The target is the surface layer protein A domain-containing protein from Companilactobacillus.

Target sequence: MKNKTIITMIIAFLVMSFSSLQYNTVQAESVTGAGYLAEVSSNPGKLYNSSDEYIGKTLPYGSKWKVGKVLDVNGIQLFRVGYDEYLSSKDSYRYQLRPEVIEVEDPSGEVDVYNHNFVESTSLALKSDTYWYSDTVIYTSSGMPFVRVATGEYVPMYEVISQSFTESF

Starting binder sequence: DEIIRFFIEIVENNPELAEILKEQLQELFQQLGEQGSLSESNRSKRKIYKLAKELFQIYEELAQ

Modelled complex:
């Protein structure tokens, strides 16, 4: 009986999410249409094999690599950047180049700002209803997208209203 | 918020169900990244994605 109530609530949550997915699964791809990239955010970025074992090689801080495949191992993502060579989400983040003019918006009047390690700033927030040029979207290991507003400054994509998408109708 | 309290109860008491919900939250994040930034027509979805992010953070904290 308690499990039946819980299952009902899950179904309602899934229906809400599924309706969103169905509405948004129409083939709407980015016009700038590149695959994912990874940037090394540690000094250095260690390389691992597909079994999450360090292979004795590193990549330089700030280097950028095309991602071929993403693996999830023990809650950590591995980004394939070469033959059996993966960057870890502990040392890197995946991103896309996605130039757009954006408006940041939150009913509270402020939009929280995060760094490239997805840590919220305690001293900086953006004023709601302000406009920014963005060129990059970065992703958490769980896949949550953040939109870049300045060097090292990111906001969650749900706080962003696009002003320059040509495929927006 | 009642949804948050319900989610915490699930994570504490039913790990199999919590894992299913966690996967659904990740799917919402992937959907947002694939569709791109919100538009005037769907800006109301901000609350859903914000809640999903908050629930996922709770899951990560409790799973430790």
């Amino acid at each position: 009986m308690k499990n039946k109530t819980i299952i009902t609530m899950i179904i309602a949550f899934l229906v809400m999410s599924f309706s969103s997915l169905q509405y948004n699964t129409v083939q709407a791809e980015s016009v700038t249409g590149a695959g994912y990239l990874a940037e090394v955010s540690s000094n250095p970025g260690k390389l691992y094999n597909s079994s999450d074992e360090y292979i004795g090689k590193t990549l330089p801080y700030g280097s950028k690599w095309k991602v071929g495949k993403v693996l999830d191992v023990n809650g950590i993502q591995l980004f394939r950047v070469g033959y059996d060579e993966y960057l870890s989400s502990k040392d890197s983040y995946r991103y896309q180049l996605r130039p757009e003019v954006i408006e940041v918006e939150d009913p509270s009047g402020e939009v929280d700002v995060y760094n490239h390690n997805f840590v919220e700033s305690t001293s900086l927030a953006l004023k709601s209803d302000t406009y920014w040029y963005s060129d990059t979207v970065i992703y958490t290991s769980s896949g949550m997208p953040f939109v870049r507003v300045a060097t090292g400054e990111y906001v969650p994509m749900y706080e962003v209203i696009s002003q320059s998408f040509t495929e927006s109708f | 918020d009642e949804i948050i309290r319900f989610f915490i109860e699930i994570v504490e008491n039913n790990p199999e169900l919590a894992e299913i919900l966690k996967e659904q939250l990740q799917e919402l994040f992937q959907q947002l990244g694939e569709q791109g930034s919100l538009s005037e027509s769907n800006r109301s979805k901000r609350k859903i994605y914000k809640l999903a992010k908050e629930l996922f953070q709770i899951y990560e904290e409790l799973a430790q």

All structures and binding effects described here are computed, not measured.

## Candidate 1: Gly33Ser

Gly33Ser is predicted to bind the target less well than the template, the best design so far and here the starting sequence. In binder helix 2, the Gly33 backbone hydrogen-bonds to target Arg98. Serine instead hydrogen-bonds to target Tyr139 and touches Pro145. The binder shifts, losing hydrogen bonds from its loop to target Glu100 and Ser162, which suggests there is little room for a side chain. Glycine stays.

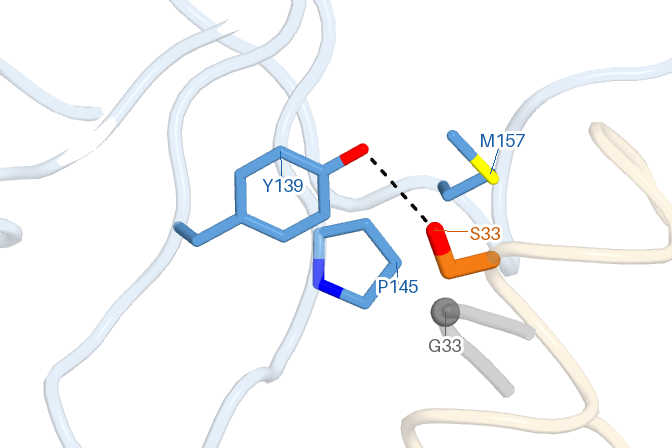
Gly33Ser near target Tyr139, Pro145 and Met157, with the old residue gray, the new one orange and the target blue. Each close-up shows one of several predicted models, with close polar atoms joined by dashes; only those that persist from model to model count as bonds in the text.

## Candidate 2: Phe6Ala and Ser37Pro

By the model's reckoning, Phe6Ala with Ser37Pro binds about as well as the template. In helix 1, alanine keeps contact with target Ile6 and exchanges Met9 for Ile10. In the loop, proline cannot donate serine's hydrogen bond to target Glu100, but still lies against Val160 and Ser162 and adds Met157. Gains may offset losses; neither change is kept.

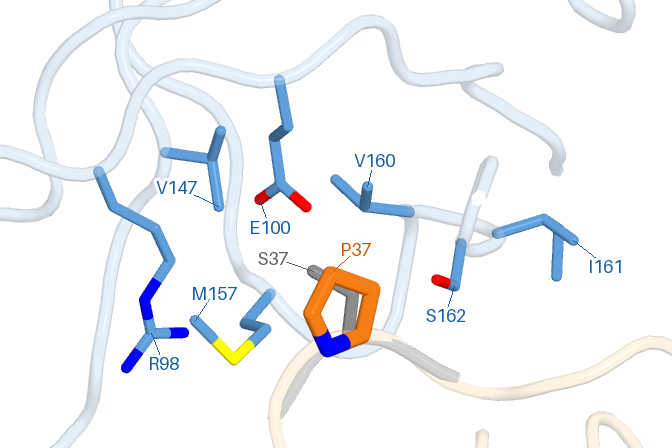
Ser37Pro among target Arg98, Glu100, Val147, Met157 and Val160 to Ser162.

## Candidate 3: Glu27Asp and Phe29Leu

Modelling Glu27Asp with Phe29Leu suggests much poorer binding. Both lie in helix 2, where Glu27 only grazes target Leu21 but Phe29 rests on target Ser142, Gly143 and Met144. The candidate cannot be placed reliably, so its contacts are unknown. Losing the ring is a plausible cause, though the changes are not separated. Both are dropped.

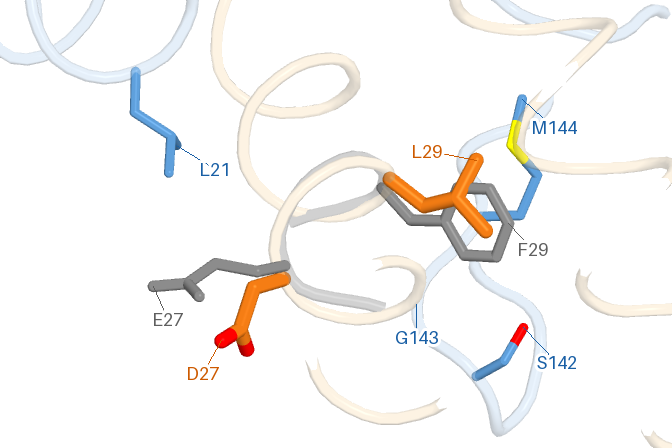
Phe29Leu and Glu27Asp laid onto the template's pose, with target Leu21 and Ser142 to Met144.

## Candidate 4: Gln24Ala and Glu27Lys

If we introduce Gln24Ala and Glu27Lys, we see tighter predicted binding. Alanine retains only a trace of glutamine's packing against target Leu14, and lysine finds no lasting partner where glutamate brushed target Leu21. These contacts do not explain the gain, and neither helix 2 change can be credited alone. This candidate becomes the template.

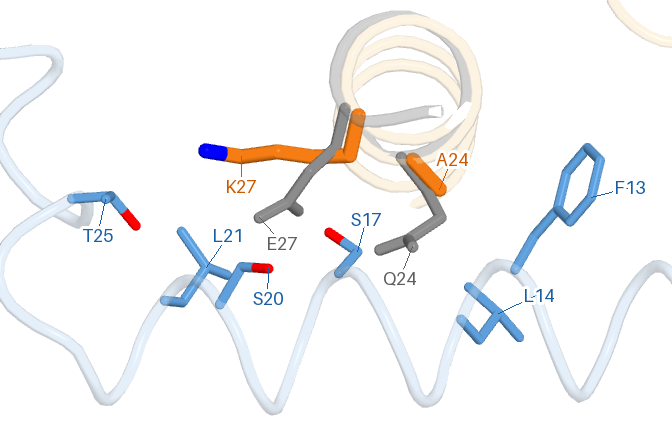
Gln24Ala and Glu27Lys facing target Phe13, Leu14, Ser17, Ser20, Leu21 and Thr25.

## Candidate 5: Gln30Leu

Gln30Leu is expected to leave the binder about as potent as the template. This helix 2 glutamine skims target Gly143, and leucine skims both Gly143 and Arg94. The position appears too peripheral for added hydrophobicity to help, and glutamine remains.

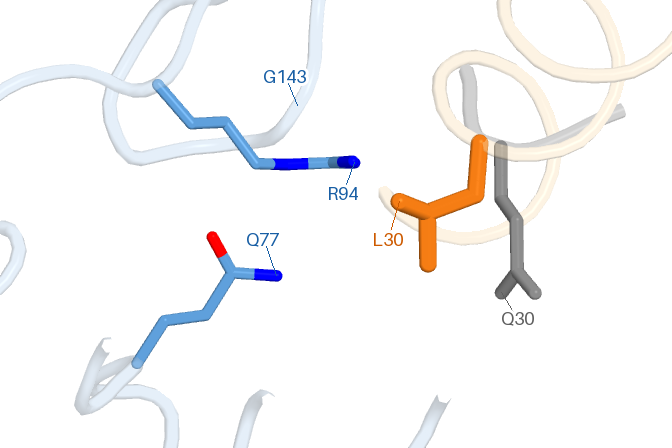
Gln30Leu near target Gln77, Arg94 and Gly143.

## Candidate 6: Lys53Asp

Taken alone, Lys53Asp is predicted to bind more tightly than the template. In helix 3, lysine hydrogen-bonds to target Tyr114 and lies against Tyr114 and Tyr158. Aspartate gives up Tyr114, packs with Met144 and Tyr158, and hydrogen-bonds to Tyr158, probably because a short carboxylate is well placed to accept from the tyrosine hydroxyl. Binder Arg46 also regains a salt bridge to target Asp106 seen in the starting design. Asp53 joins the template.

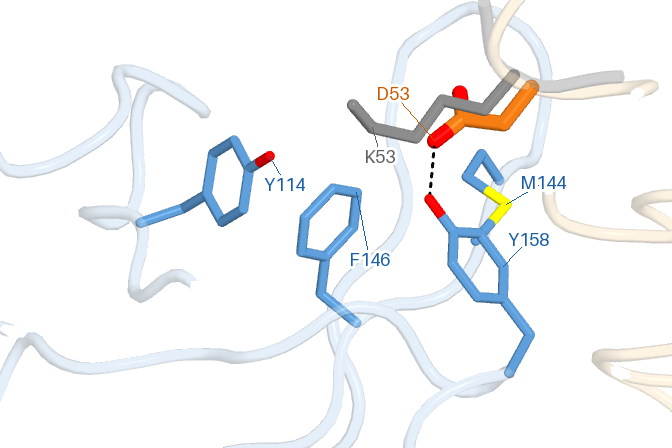
Lys53Asp among target Tyr114, Met144, Phe146 and Tyr158.

## Candidate 7: Leu32Tyr

Against this target, Leu32Tyr is a far worse binder than the template in the predictions. In helix 2, tyrosine keeps leucine's contacts with target Met144, Pro145, Met157 and Tyr158, and adds hydrogen bonds to the backbone of the last two. However, the binder loop loses its packing and backbone pairing with target Val160, and binder Leu38 leaves target Tyr158. The bulky ring may pry the loop away. Leucine stays.

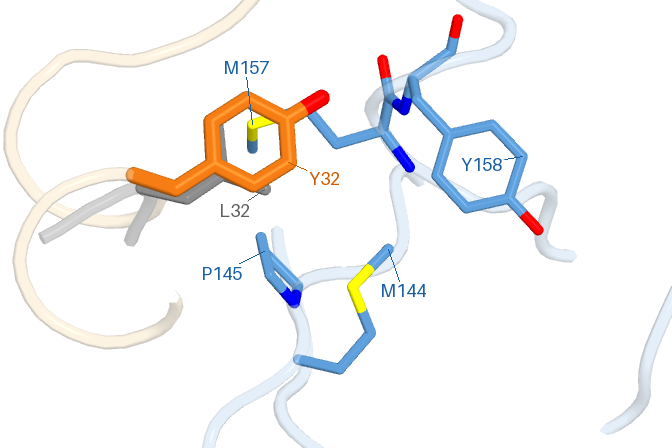
Leu32Tyr against target Met144, Pro145, Met157 and Tyr158.

## Candidate 8: Phe29Val

The model judges Phe29Val a much weaker binder than the template. Valine reaches only target Met144, leaving Ser142 and Gly143 uncovered. Binder Lys50 also loses its salt bridge to target Asp106, and binder Asp53 loses target Tyr158. The ring may therefore help seat helix 3 as well as helix 2, and it is retained.

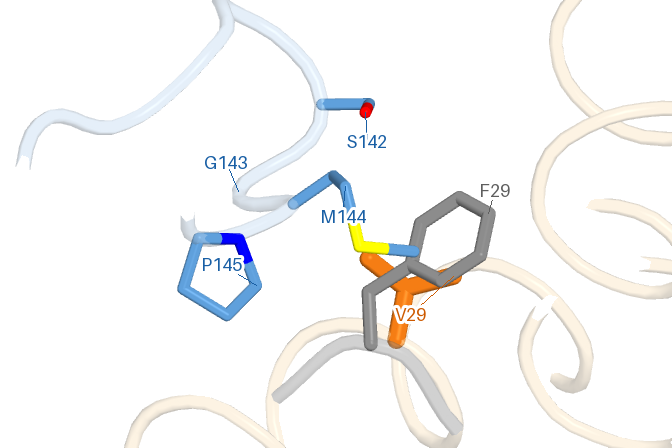
Phe29Val beside target Ser142 to Pro145.

## Candidate 9: Ile48Leu

Computation suggests essentially unchanged binding for Ile48Leu. Neither isomer at this helix 3 position touches the target consistently, and a new contact between binder Leu28 and target Phe18 brings no evident benefit. The template stands.

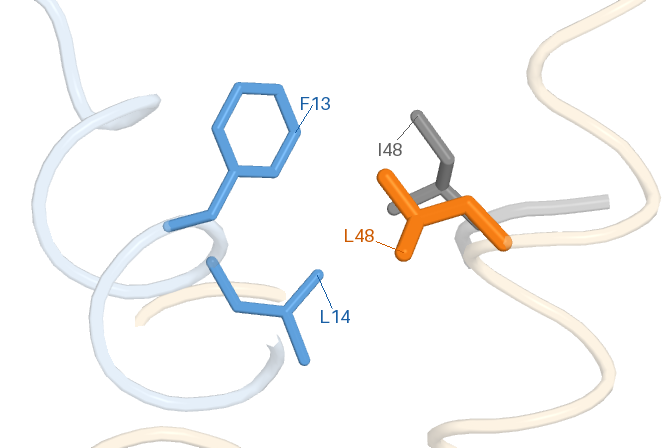
Ile48Leu with target Phe13 and Leu14.

## Candidate 10: Leu32Met

With Leu32Met, predicted binding holds steady. Methionine occupies the same patch of target Met144, Pro145, Met157 and Tyr158, while binder Lys27 and Leu38 pick up target Leu21 and Ile161, respectively. Unlike tyrosine, this flexible nonpolar chain seems to fit without disturbing the loop. The change is not adopted.

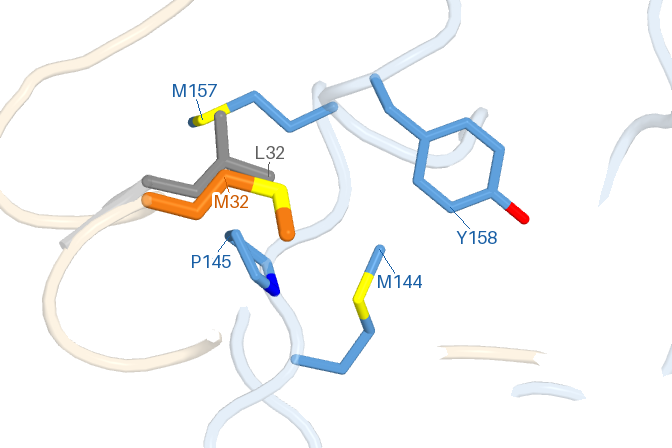
Leu32Met against target Met144, Pro145, Met157 and Tyr158.

## Candidate 11: Gln31Phe

Gln31Phe leaves the binder's modelled potency roughly equal to the template's. In helix 2, glutamine's glancing contact with target Ser20 gives way to ring packing against Leu21, but binder Leu32 loses target Tyr158. The effects may cancel, and glutamine stays.

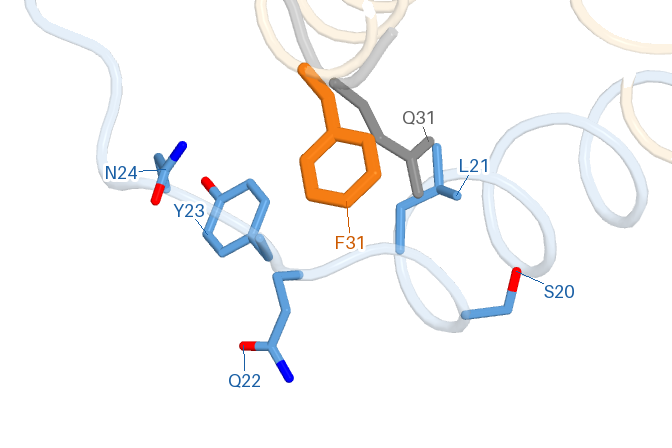
Gln31Phe alongside target Ser20 to Asn24.

## Candidate 12: Ile3Tyr and Leu28Asn

Taken together, Ile3Tyr and Leu28Asn are expected to bind about as tightly as the template. Position 3, in helix 1, has no persistent target contact with either residue. In helix 2, Asn28 replaces leucine's faint contact with target Leu14 by a hydrogen bond to Ser17, which may merely repay the cost of shedding water. Neither is kept.

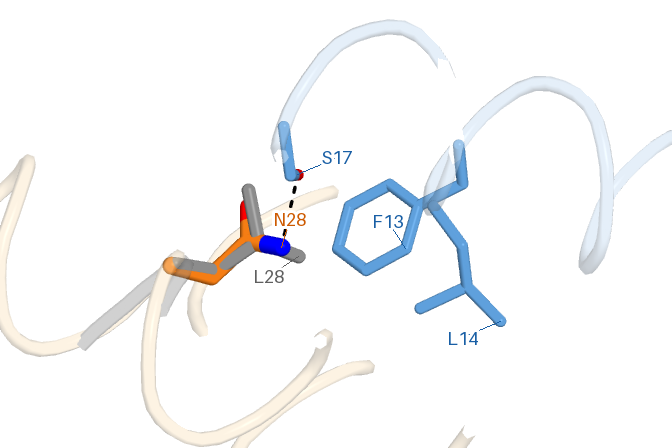
Leu28Asn near target Phe13, Leu14 and Ser17.

## Candidate 13: Phe29Trp

For this target, Phe29Trp is computed to be a worse binder than the template. Tryptophan keeps target Gly143 and Met144, leaves Ser142, and extends to Pro145 and Tyr158. The binder shifts, and its Leu32 loses target Tyr158. The larger ring seems to fit only by displacing the binder, so phenylalanine stays.

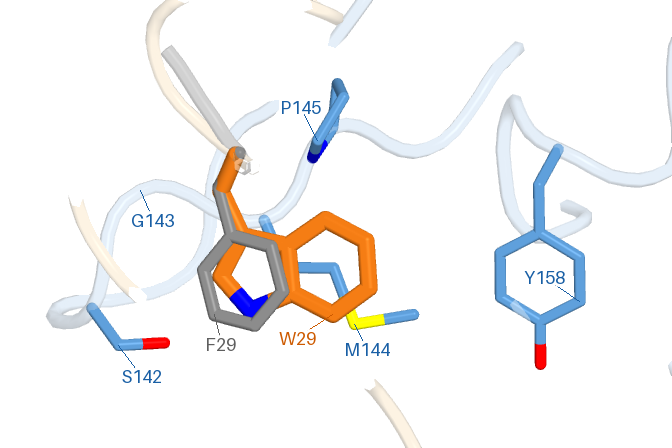
Phe29Trp with target Ser142 to Pro145 and Tyr158.

## Candidate 14: Tyr49Phe

By the model's estimate, Tyr49Phe matches the template in binding. Either ring in helix 3 rests against target Tyr158, suggesting that the binder's hydroxyl is dispensable. The template is unchanged.

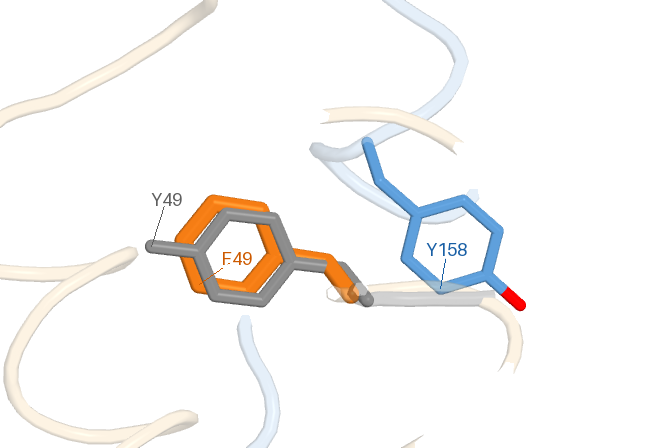
Tyr49Phe against target Tyr158.

## Candidate 15: Asp1Asn

Modelling Asp1Asn suggests better binding to the target. The change removes a negative charge from the binder's N-terminus, but neither residue has a stable target contact, so the interface offers no explanation. Asn1 is carried into the template.

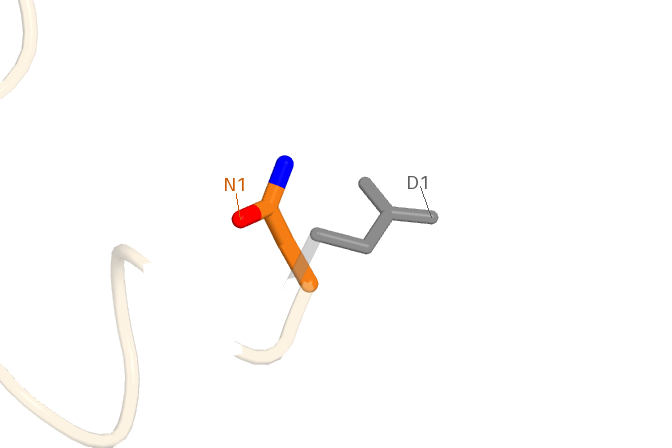
Asp1Asn, with no target residue close enough to be drawn.

## Candidate 16: Phe29Ile

Introducing Phe29Ile gives looser predicted binding. Isoleucine still touches target Ser142, Gly143 and Met144, though binder Ser37 loses target Val160. Reaching the same residues is apparently not enough, and a flat ring may cover this surface better than a branched chain. Phenylalanine is retained.

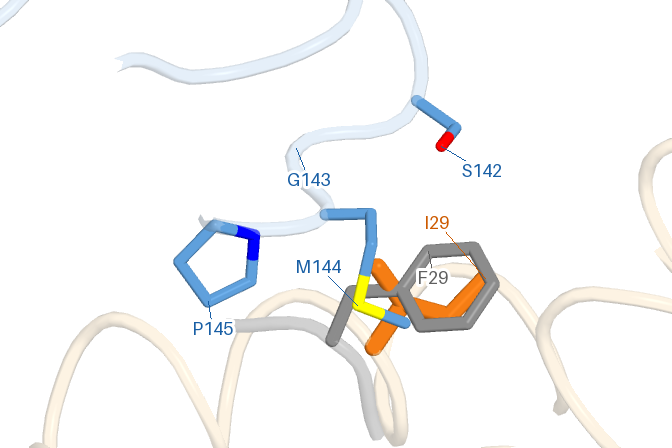
Phe29Ile beside target Ser142 to Pro145.

## Candidate 17: Leu38Ala and Glu40Ser

Leu38Ala with Glu40Ser is predicted to render the binder far less potent than the template. In the loop, Leu38 packs against target Tyr158 and pairs its backbone with Val160 and Ser162, whereas alanine contacts Gln163 instead. Ser40 removes a like charge near target Glu103 but finds no partner. The binder shifts, losing hydrogen bonds to target Glu100 and Tyr158. Leucine may hold the loop in register, although its effect is not isolated. Both changes are dropped.

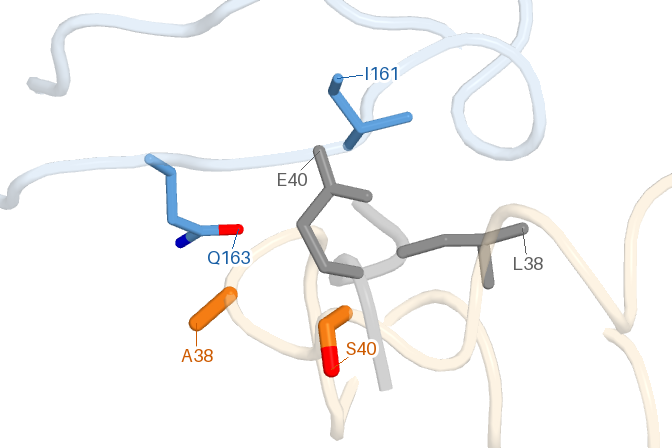
Leu38Ala and Glu40Ser with target Ile161 and Gln163, the old binder laid onto the new pose.

## Candidate 18: Glu2Ile

On its own, Glu2Ile is expected to bind about as tightly as the template. This helix 1 glutamate only brushes target Asn3, and isoleucine makes no regular contact, so little seems to be at stake. Glutamate stays.

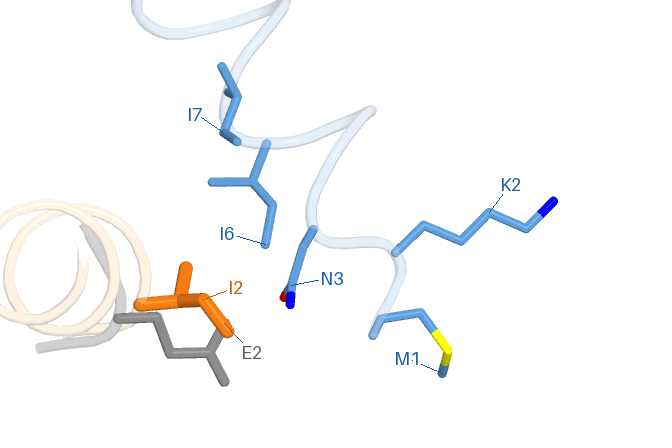
Glu2Ile near target Met1 to Asn3, Ile6 and Ile7.

## What the target favors

The best design is candidate 15, which carries Asp1Asn, Gln24Ala, Glu27Lys and Lys53Asp. It is predicted to bind far better than the starting design, with a confidently modelled interface.

Final binder sequence: NEIIRFFIEIVENNPELAEILKEALQKLFQQLGEQGSLSESNRSKRKIYKLADELFQIYEELAQ

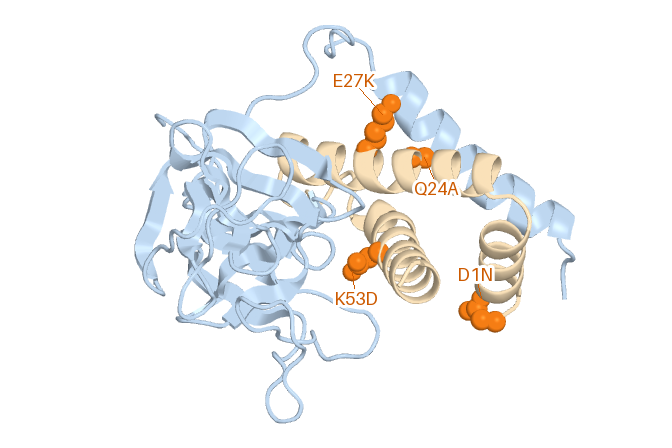
The final complex, with the target pale blue, the binder pale orange and the side chains that differ from the start as orange spheres.

The predictions favor a close fit to target Ser142 to Pro145 and Met157 to Ser162. In binder helix 2, this means phenylalanine at 29, leucine or methionine at 32, and glycine at 33, whose backbone bonds to target Arg98. The loop pairs its backbone with target Val160 and Ser162, apparently supported by binder Leu38.

In helix 3, the predictions favor an aromatic ring at 49 and aspartate at 53, both against target Tyr158. Binder Arg43, Arg46 and Lys50 complement acidic target Glu105, Asp106 and Glu159, and binder Phe56 rests on target Ser142, though these positions are not varied. Asn1 and the Ala24 and Lys27 pair are favored for reasons the contacts leave open.

The models argue against aliphatic residues or tryptophan at binder position 29, tyrosine at 32, serine at 33, and shortening 38 and 40 together. Added contacts tend not to help when they unseat the loop or move the binder.